User: The target is 4-oxalocrotonate tautomerase: MPHVIVKMIEGRSEEQKQALTAEVTKAVMTALGSAESSVSVAIQDFPRDAWTDKVYVPDIQGQPELVYKKPGYDPFK

The starting antibody Fv, numbered sequentially along each chain, is: VH: EVQLEESGPELVKPGASVKISCKASGYTFTDYQMNWLRQKPGQGLEWIGWVKTDETKYNEKFKDKATLTADTSSSIVYMHLSSLTSDDNAVYFCTRSEVFIALAYWGEGTLLTVSS VL: DILMTQTPLSLPVSLGDQASISCRSSQSSSSWLWSHFLEWYLQKPGQSPTLLIYKISSRASGVPDRFSGSGSGTDFTLKISRVEAEDLGVYYCFQSLFDPDTFGAGTKLEVK

The two are predicted to dock like this:
Amino acid sequence: MPHVIVKMIEGRSEEQKQALTAEVTKAVMTALGSAESSVSVAIQDFPRDAWTDKVYVPDIQGQPELVYKKPGYDPFK
Amino acid sequence: EVQLEESGPELVKPGASVKISCKASGYTFTDYQMNWLRQKPGQGLEWIGWVKTDETKYNEKFKDKATLTADTSSSIVYMHLSSLTSDDNAVYFCTRSEVFIALAYWGEGTLLTVSS
Amino acid sequence: DILMTQTPLSLPVSLGDQASISCRSSQSSSSWLWSHFLEWYLQKPGQSPTLLIYKISSRASGVPDRFSGSGSGTDFTLKISRVEAEDLGVYYCFQSLFDPDTFGAGTKLEVK
Repeated sequence: MPHVIVKMIEGRSEEQKQALTAEVTKAVMTALGSAESSVSVAIQDFPRDAWTDKVYVPDIQGQPELVYKKPGYDPFK
Repeated sequence: EVQLEESGPELVKPGASVKISCKASGYTFTDYQMNWLRQKPGQGLEWIGWVKTDETKYNEKFKDKATLTADTSSSIVYMHLSSLTSDDNAVYFCTRSEVFIALAYWGEGTLLTVSS
Repeated sequence: DILMTQTPLSLPVSLGDQASISCRSSQSSSSWLWSHFLEWYLQKPGQSPTLLIYKISSRASGVPDRFSGSGSGTDFTLKISRVEAEDLGVYYCFQSLFDPDTFGAGTKLEVK
């Protein structure tokens, strides 16, 4: 049962979030062969000034073995 | 304004190949998927695939017939069709996707005629 | 491949009539998920198709309010409350939820 957590900088509309959720659900169904009912998607907004401390450091920098696609940015440079 | 300008009509012999183009303007070319579709004479529409920069997706039915590429420097997408037969007689459309809309903008279509 | 079955294939009308076109999917999903991947297109004679309806029921820019879309589950409907001459042509439903993307076979709206 895949559960997808999208963490992003705040500012997107509800319509954009719904569209994102639908596209993510479709992608999981296609790639994994999952039934729609087995897929859940959560979206968490963060203020821009919290991104490095709340997301980049703990999730991207701190768990490199879980990162299947690296970001093209580095907030410390 | 968004514009999609397809190449002109093609008349080709069986067994040949052809490359159809779609020139995009009025938007940031690399931000959107470009689709190709086929409409045989008197028939409905079929989705062939899409291309975005270096990424492609194909309808499995067309995987051995069509190759989609993009030239980001000129804002042109191409569709190469190989081993042509009269079954390939059709109008071919390019379309651009949008956030909520799969086929938001349409080219005028390119007529392909394969004749002996 | 998912089938999108349109009925009728030909719909003769008098101008001013109501028209109703059905599209049925061979695969089910929630109405919420379908709403992001179901669209209607009109191809007028001699022209490229154009978007009429996206997200099951949202009219594209410039589309008159006599056009309405509805549906849930596997069953979707396009309605035209008063057919005008400019509405004549072939109507296609389109889905991009299941691979490959597919159109219905089309419904030709034509004068009796």

Reply: Every structure and binding effect described here is a computed prediction, not a measurement.

User: The first round is VL Phe37Thr + VL Ser96Leu. Phe37 rests against target Ala22, Glu23 and Lys26, and Ser96 has a backbone hydrogen bond with that lysine. What happens?

Reply: Predicted affinity falls sharply, and the antibody has no reliable placement. Losing the aromatic ring may matter, but the two mutations cannot be separated.

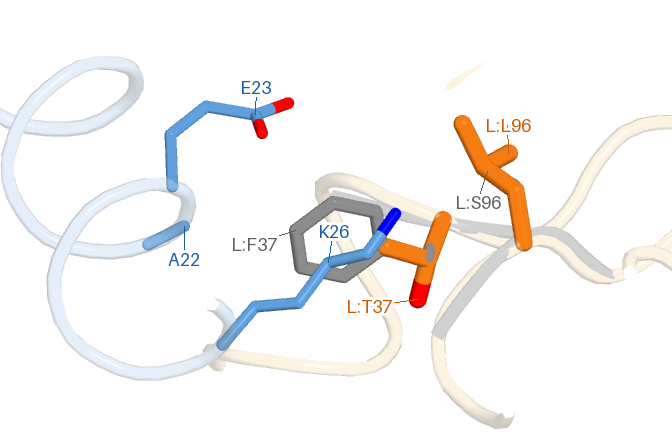
VL Phe37Thr + VL Ser96Leu are overlaid on the earlier pose, with old side chains gray, new ones orange and target Ala22, Glu23 and Lys26 blue. These views use one predicted model apiece and draw its polar contacts as dashes; the text follows the consensus of the predictions, so the two can differ.

User: VL Ser30 hydrogen-bonds to target Glu36 through both backbone and side chain. What about VL Ser30Asp?

Reply: It is predicted to diminish binding. The backbone bond survives, but the other is lost, and two negative charges now sit close together, probably repelling each other.

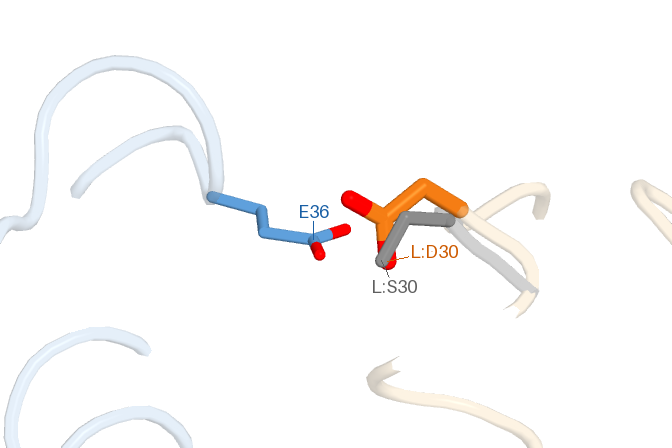
VL Ser30Asp is shown beside target Glu36.

User: And VL Leu33Arg + VL Ser96Leu? Leu33 touches target Ala22, Thr25, Met29 and Glu36, while Ser96 bonds to target Lys26.

Reply: The pair is predicted to be very damaging, and no dependable complex emerges. Arginine may suit the leucine's largely nonpolar patch poorly, though its effect is not isolated.

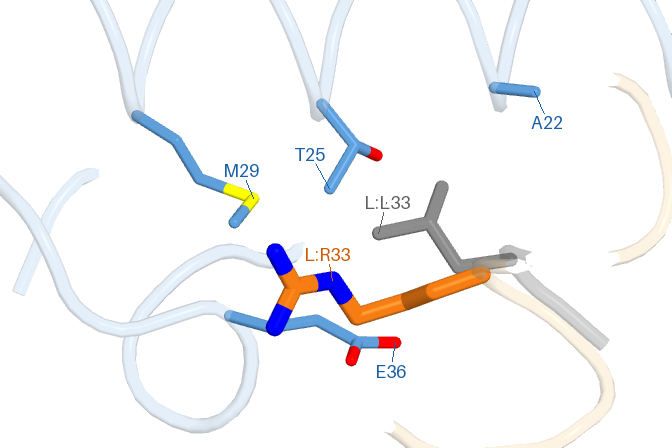
VL Leu33Arg is overlaid on the earlier pose near target Ala22, Thr25, Met29 and Glu36.

User: VL Ser29Trp + VL Ser96Trp replaces serines that hydrogen-bond to target Glu36 and Lys26, respectively. How does it fare?

Reply: Predicted affinity falls steeply, and the binding geometry is uncertain. One or both large rings may be hard to accommodate.

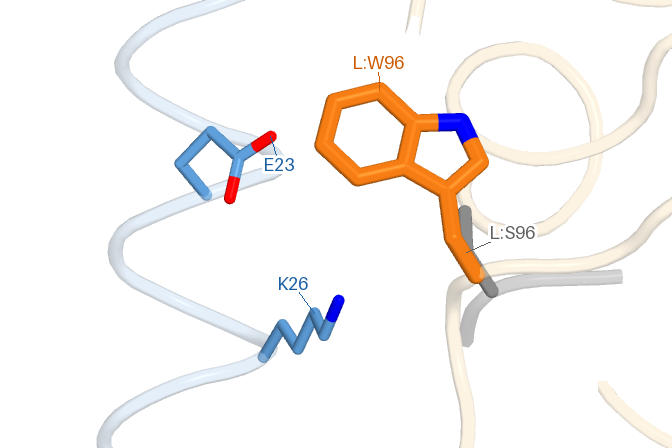
VL Ser96Trp appears with target Glu23 and Lys26.

User: What does VL Phe37Met do, replacing the ring against target Ala22, Glu23 and Lys26?

Reply: It is predicted to be harmful. Methionine reaches the same residues, but hydrogen bonds disappear nearby: VL Ser29 to target Glu36, the VL Ser30 backbone bond to that glutamate, and VL Trp32 to target Gln18. The rigid ring may help hold CDR-L1 in position.

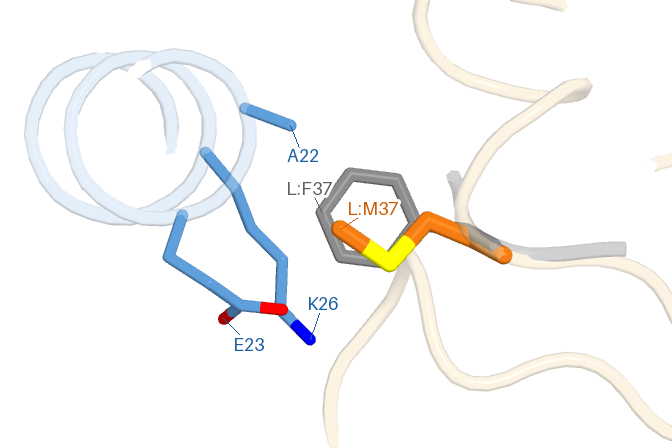
VL Phe37Met faces target Ala22, Glu23 and Lys26.

User: VL Leu97 lies against target Lys26. What about VL Leu97Lys?

Reply: It is predicted to diminish binding greatly, leaving no trustworthy pose. Leucine probably covers the hydrocarbon stem of the target lysine, whereas a second lysine brings a like charge.

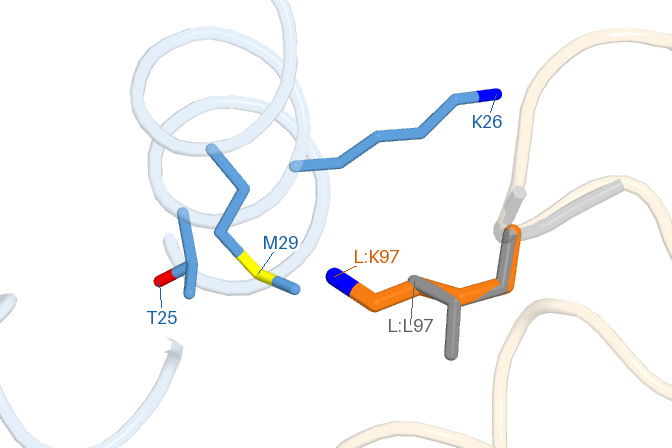
VL Leu97Lys is superimposed on the earlier pose by target Thr25, Lys26 and Met29.

User: How about VL Ser30Tyr, at the serine with two hydrogen bonds to target Glu36?

Reply: Predicted affinity falls a long way, with no clear bound arrangement. Tyrosine keeps a hydroxyl, but likely holds it too far out to replace serine's.

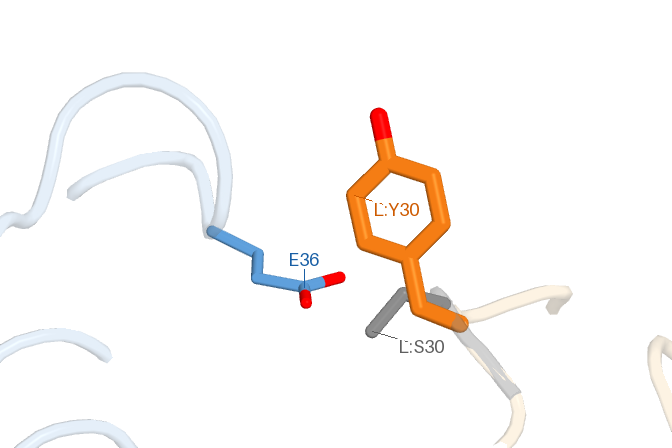
VL Ser30Tyr is drawn with target Glu36.

User: And VL Ser30His, at that same partner of target Glu36?

Reply: It is predicted to be damaging, though less so than tyrosine. Its placement is also unreliable. Together, the three replacements suggest that this spot prefers a small, neutral hydrogen-bond donor.

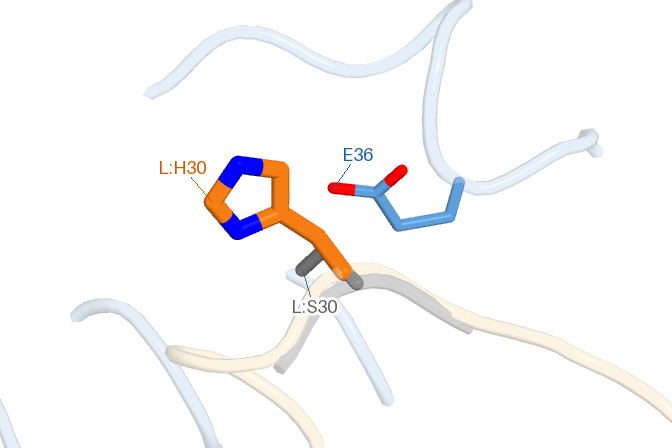
VL Ser30His appears beside target Glu36.

User: Next is VL Ser29Ala + VL His36Trp. Ser29 hydrogen-bonds to target Glu36, and His36 touches target Ala22. What follows?

Reply: The pair is predicted to boost binding and replaces the starting design as the running best. VL Ala29 only grazes target Glu36, while VL Trp36 spreads over target Gln18, Ala19 and Ala22. The small alanines plausibly leave room for a broad ring on the helix, though neither mutation is tested alone.

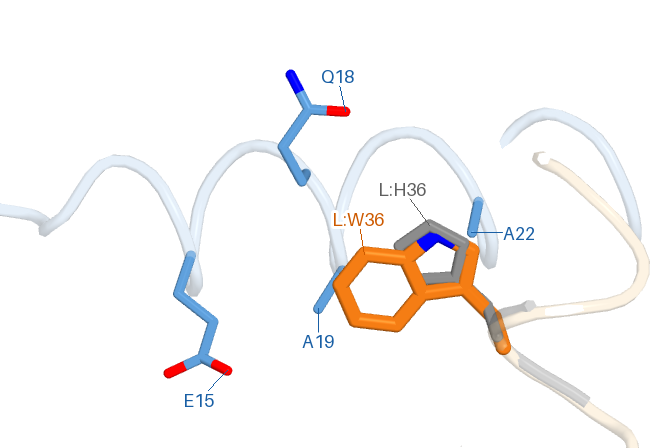
VL His36Trp is shown with target Glu15, Gln18, Ala19 and Ala22.

User: From there, what about VL Ala29Arg + VL Phe37Ile? Ala29 brushes target Glu36, and Phe37 covers target Ala22, Glu23 and Lys26.

Reply: This is predicted to be very harmful, and the complex is poorly defined. Branched isoleucine may be a poor substitute for a flat ring, but the arginine could also contribute.

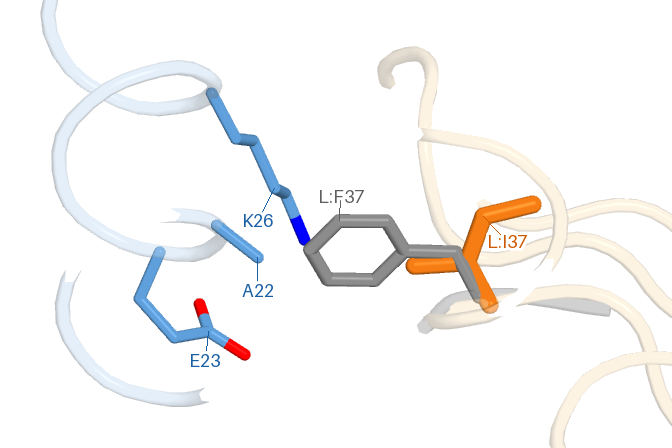
VL Phe37Ile is overlaid on the earlier pose near target Ala22, Glu23 and Lys26.

User: In VH Glu55Tyr + VH Phe100Tyr, Glu55 has no consistent target contact, and Phe100 meets target Glu15 and Ala19. What is the result?

Reply: Predicted affinity rises, and both mutations join the running best. VH Tyr100 touches the same two residues, and VH Tyr55 still makes no lasting contact. The contacts do not explain the gain or show which mutation supplies it.

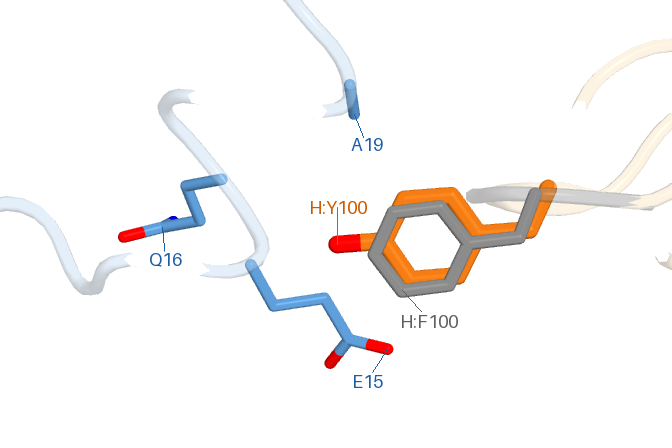
VH Phe100Tyr appears with target Glu15, Gln16 and Ala19.

User: What about VL Leu33Tyr + VL Trp36Phe? Leu33 contacts target Ala22, Thr25, Met29 and Glu36, and Trp36 covers target Gln18, Ala19 and Ala22.

Reply: Predicted affinity falls sharply, without a credible pose. Tyrosine may crowd the leucine's site, phenylalanine may cover the helix less well, or both.

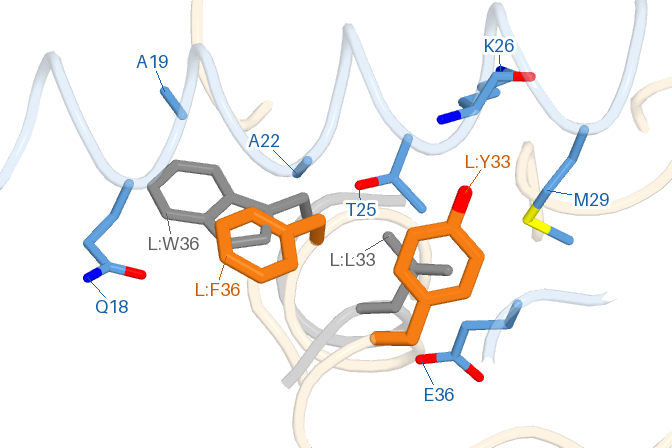
VL Leu33Tyr + VL Trp36Phe are drawn with target residues including Gln18, Ala22, Thr25 and Met29.

User: VL Ser96 still has its backbone hydrogen bond with target Lys26. What does VL Ser96Phe do alone?

Reply: It is predicted to be advantageous and enters the running best. The backbone bond persists, and VH Lys57 now lies near target Lys26, a like-charge pairing that hardly explains the gain. A large side chain evidently can fit at VL 96, so the earlier losses with leucine or tryptophan there may stem from their partner mutations.

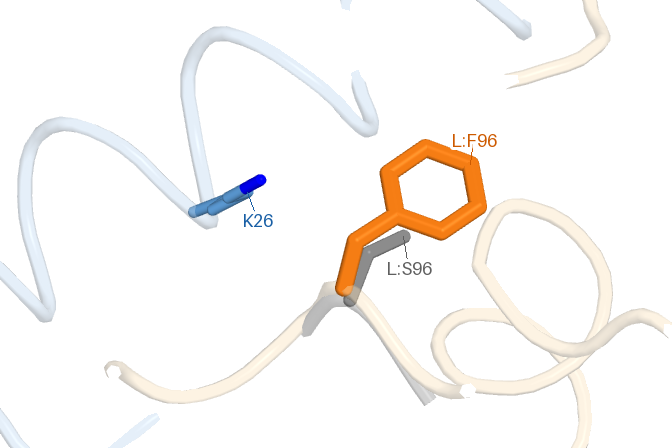
VL Ser96Phe is shown beside target Lys26.

User: VL Ala29Asp + VL Trp36Phe changes the alanine skimming target Glu36 and the ring over target Gln18, Ala19 and Ala22. How does that go?

Reply: It is predicted to diminish binding severely. VL Phe36 keeps those three neighbors, but VL Asp29 has no stable contact, and VL Ser30 loses both bonds to target Glu36. VL Trp32 bonds to that glutamate instead, and VH Lys57 is no longer near target Lys26. Repulsion between the aspartate and glutamate may shift the loop, although the smaller ring could share the blame.

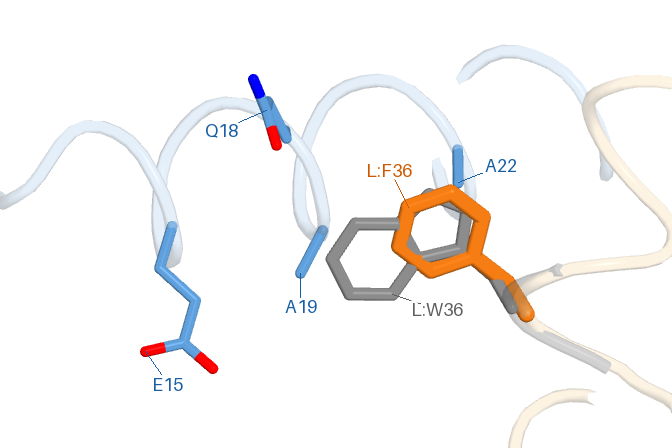
VL Trp36Phe faces target Glu15, Gln18, Ala19 and Ala22.

User: And VH Tyr100Arg + VL Phe37Lys? Tyr100 sits against target Glu15 and Ala19, and Phe37 against target Ala22, Glu23 and Lys26.

Reply: Predicted affinity falls steeply. VH Arg100 forms a salt bridge with target Glu15, and VL Lys37 forms one with target Glu23. However, each loses its alanine contact, and the new lysine is close to target Lys26. Exposed salt bridges probably cannot repay the lost aromatic packing and added repulsion.

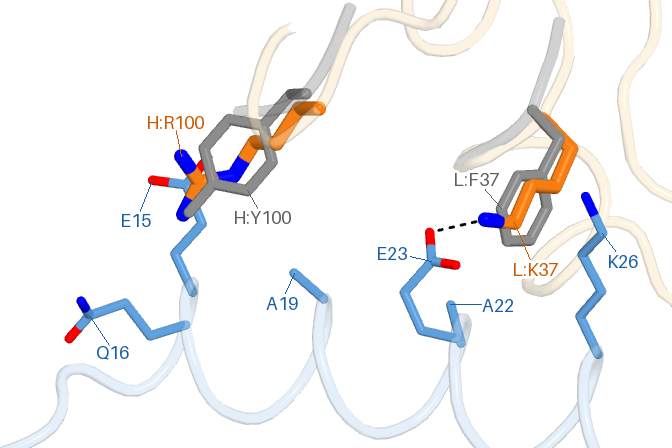
VH Tyr100Arg + VL Phe37Lys appear with target Glu15, Gln16, Ala19, Ala22, Glu23 and Lys26.

User: What of VL Ser30Tyr + VL Phe37Lys, changing the serine bonded to target Glu36 and the ring on target Ala22, Glu23 and Lys26?

Reply: The combination is predicted to be highly damaging, with no reliable docking geometry. The tyrosine alone brings a large predicted loss in an earlier round, so the lysine's share is unclear.

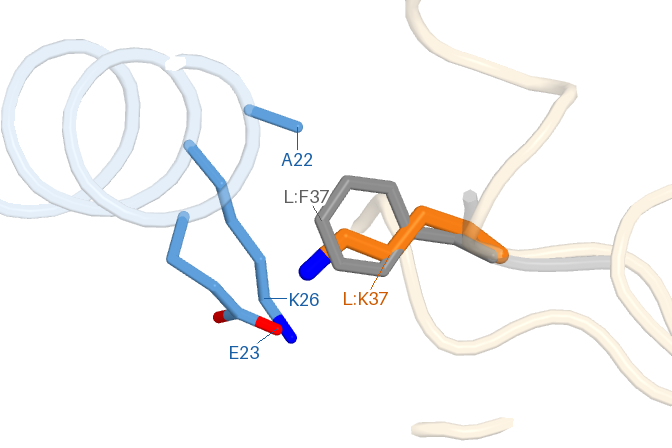
VL Phe37Lys is superimposed on the earlier pose by target Ala22, Glu23 and Lys26.

User: In the running best, VL Lys55 forms a salt bridge with target Glu15. What does VL Lys55Val do?

Reply: It is predicted to be very harmful. Valine makes no persistent target contact, and VH Lys57 is no longer close to target Lys26. Losing the salt bridge is the likely cause, since valine has neither the reach nor the charge.

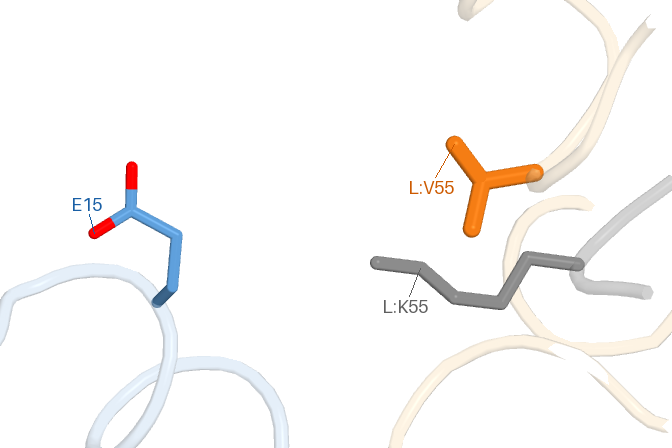
VL Lys55Val is drawn with target Glu15.

User: Which design is best overall?

Reply: It carries VH Glu55Tyr + VH Phe100Tyr + VL Ser29Ala + VL His36Trp + VL Ser96Phe. Its predicted affinity is far above the starting design's, and its interface is modelled with confidence.

Its sequence is: VH: EVQLEESGPELVKPGASVKISCKASGYTFTDYQMNWLRQKPGQGLEWIGWVKTDYTKYNEKFKDKATLTADTSSSIVYMHLSSLTSDDNAVYFCTRSEVYIALAYWGEGTLLTVSS VL: DILMTQTPLSLPVSLGDQASISCRSSQSASSWLWSWFLEWYLQKPGQSPTLLIYKISSRASGVPDRFSGSGSGTDFTLKISRVEAEDLGVYYCFQFLFDPDTFGAGTKLEVK

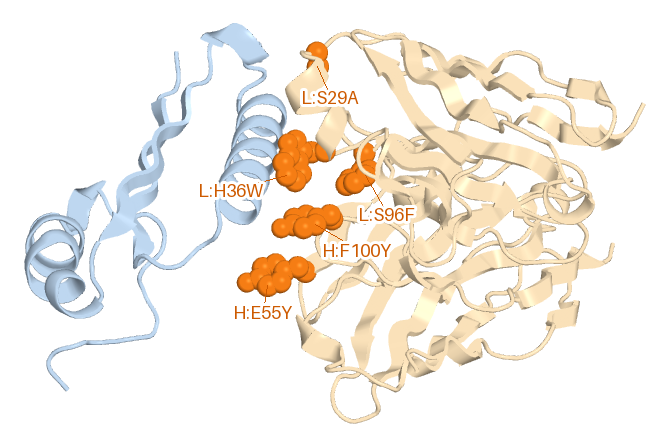
The whole complex shows the target in pale blue and the antibody in pale orange, with side chains that differ from the start as orange spheres.

User: What does this target want from a binder?

Reply: The predictions favor aromatic and nonpolar side chains along the target helix from Glu15 to Met29. VL Trp32, Trp36 and Phe37 surround target Ala22, and VH Tyr100 covers target Glu15 and Ala19. VL Leu33 and Phe98 meet target Met29, while VL Leu97 lies against target Lys26.

They also favor a few polar anchors: small, neutral VL Ser30 at target Glu36, positive VL Lys55 at target Glu15, and the hydrogen bond from VL Trp32 to target Gln18. At VL 96, phenylalanine is preferred to serine and keeps the backbone bond with target Lys26.

They argue against enlarging VL Ser30, placing acids beside target Glu36 or further lysines against target Lys26, and trading the interface's aromatic rings for flexible or charged side chains, even when a salt bridge results.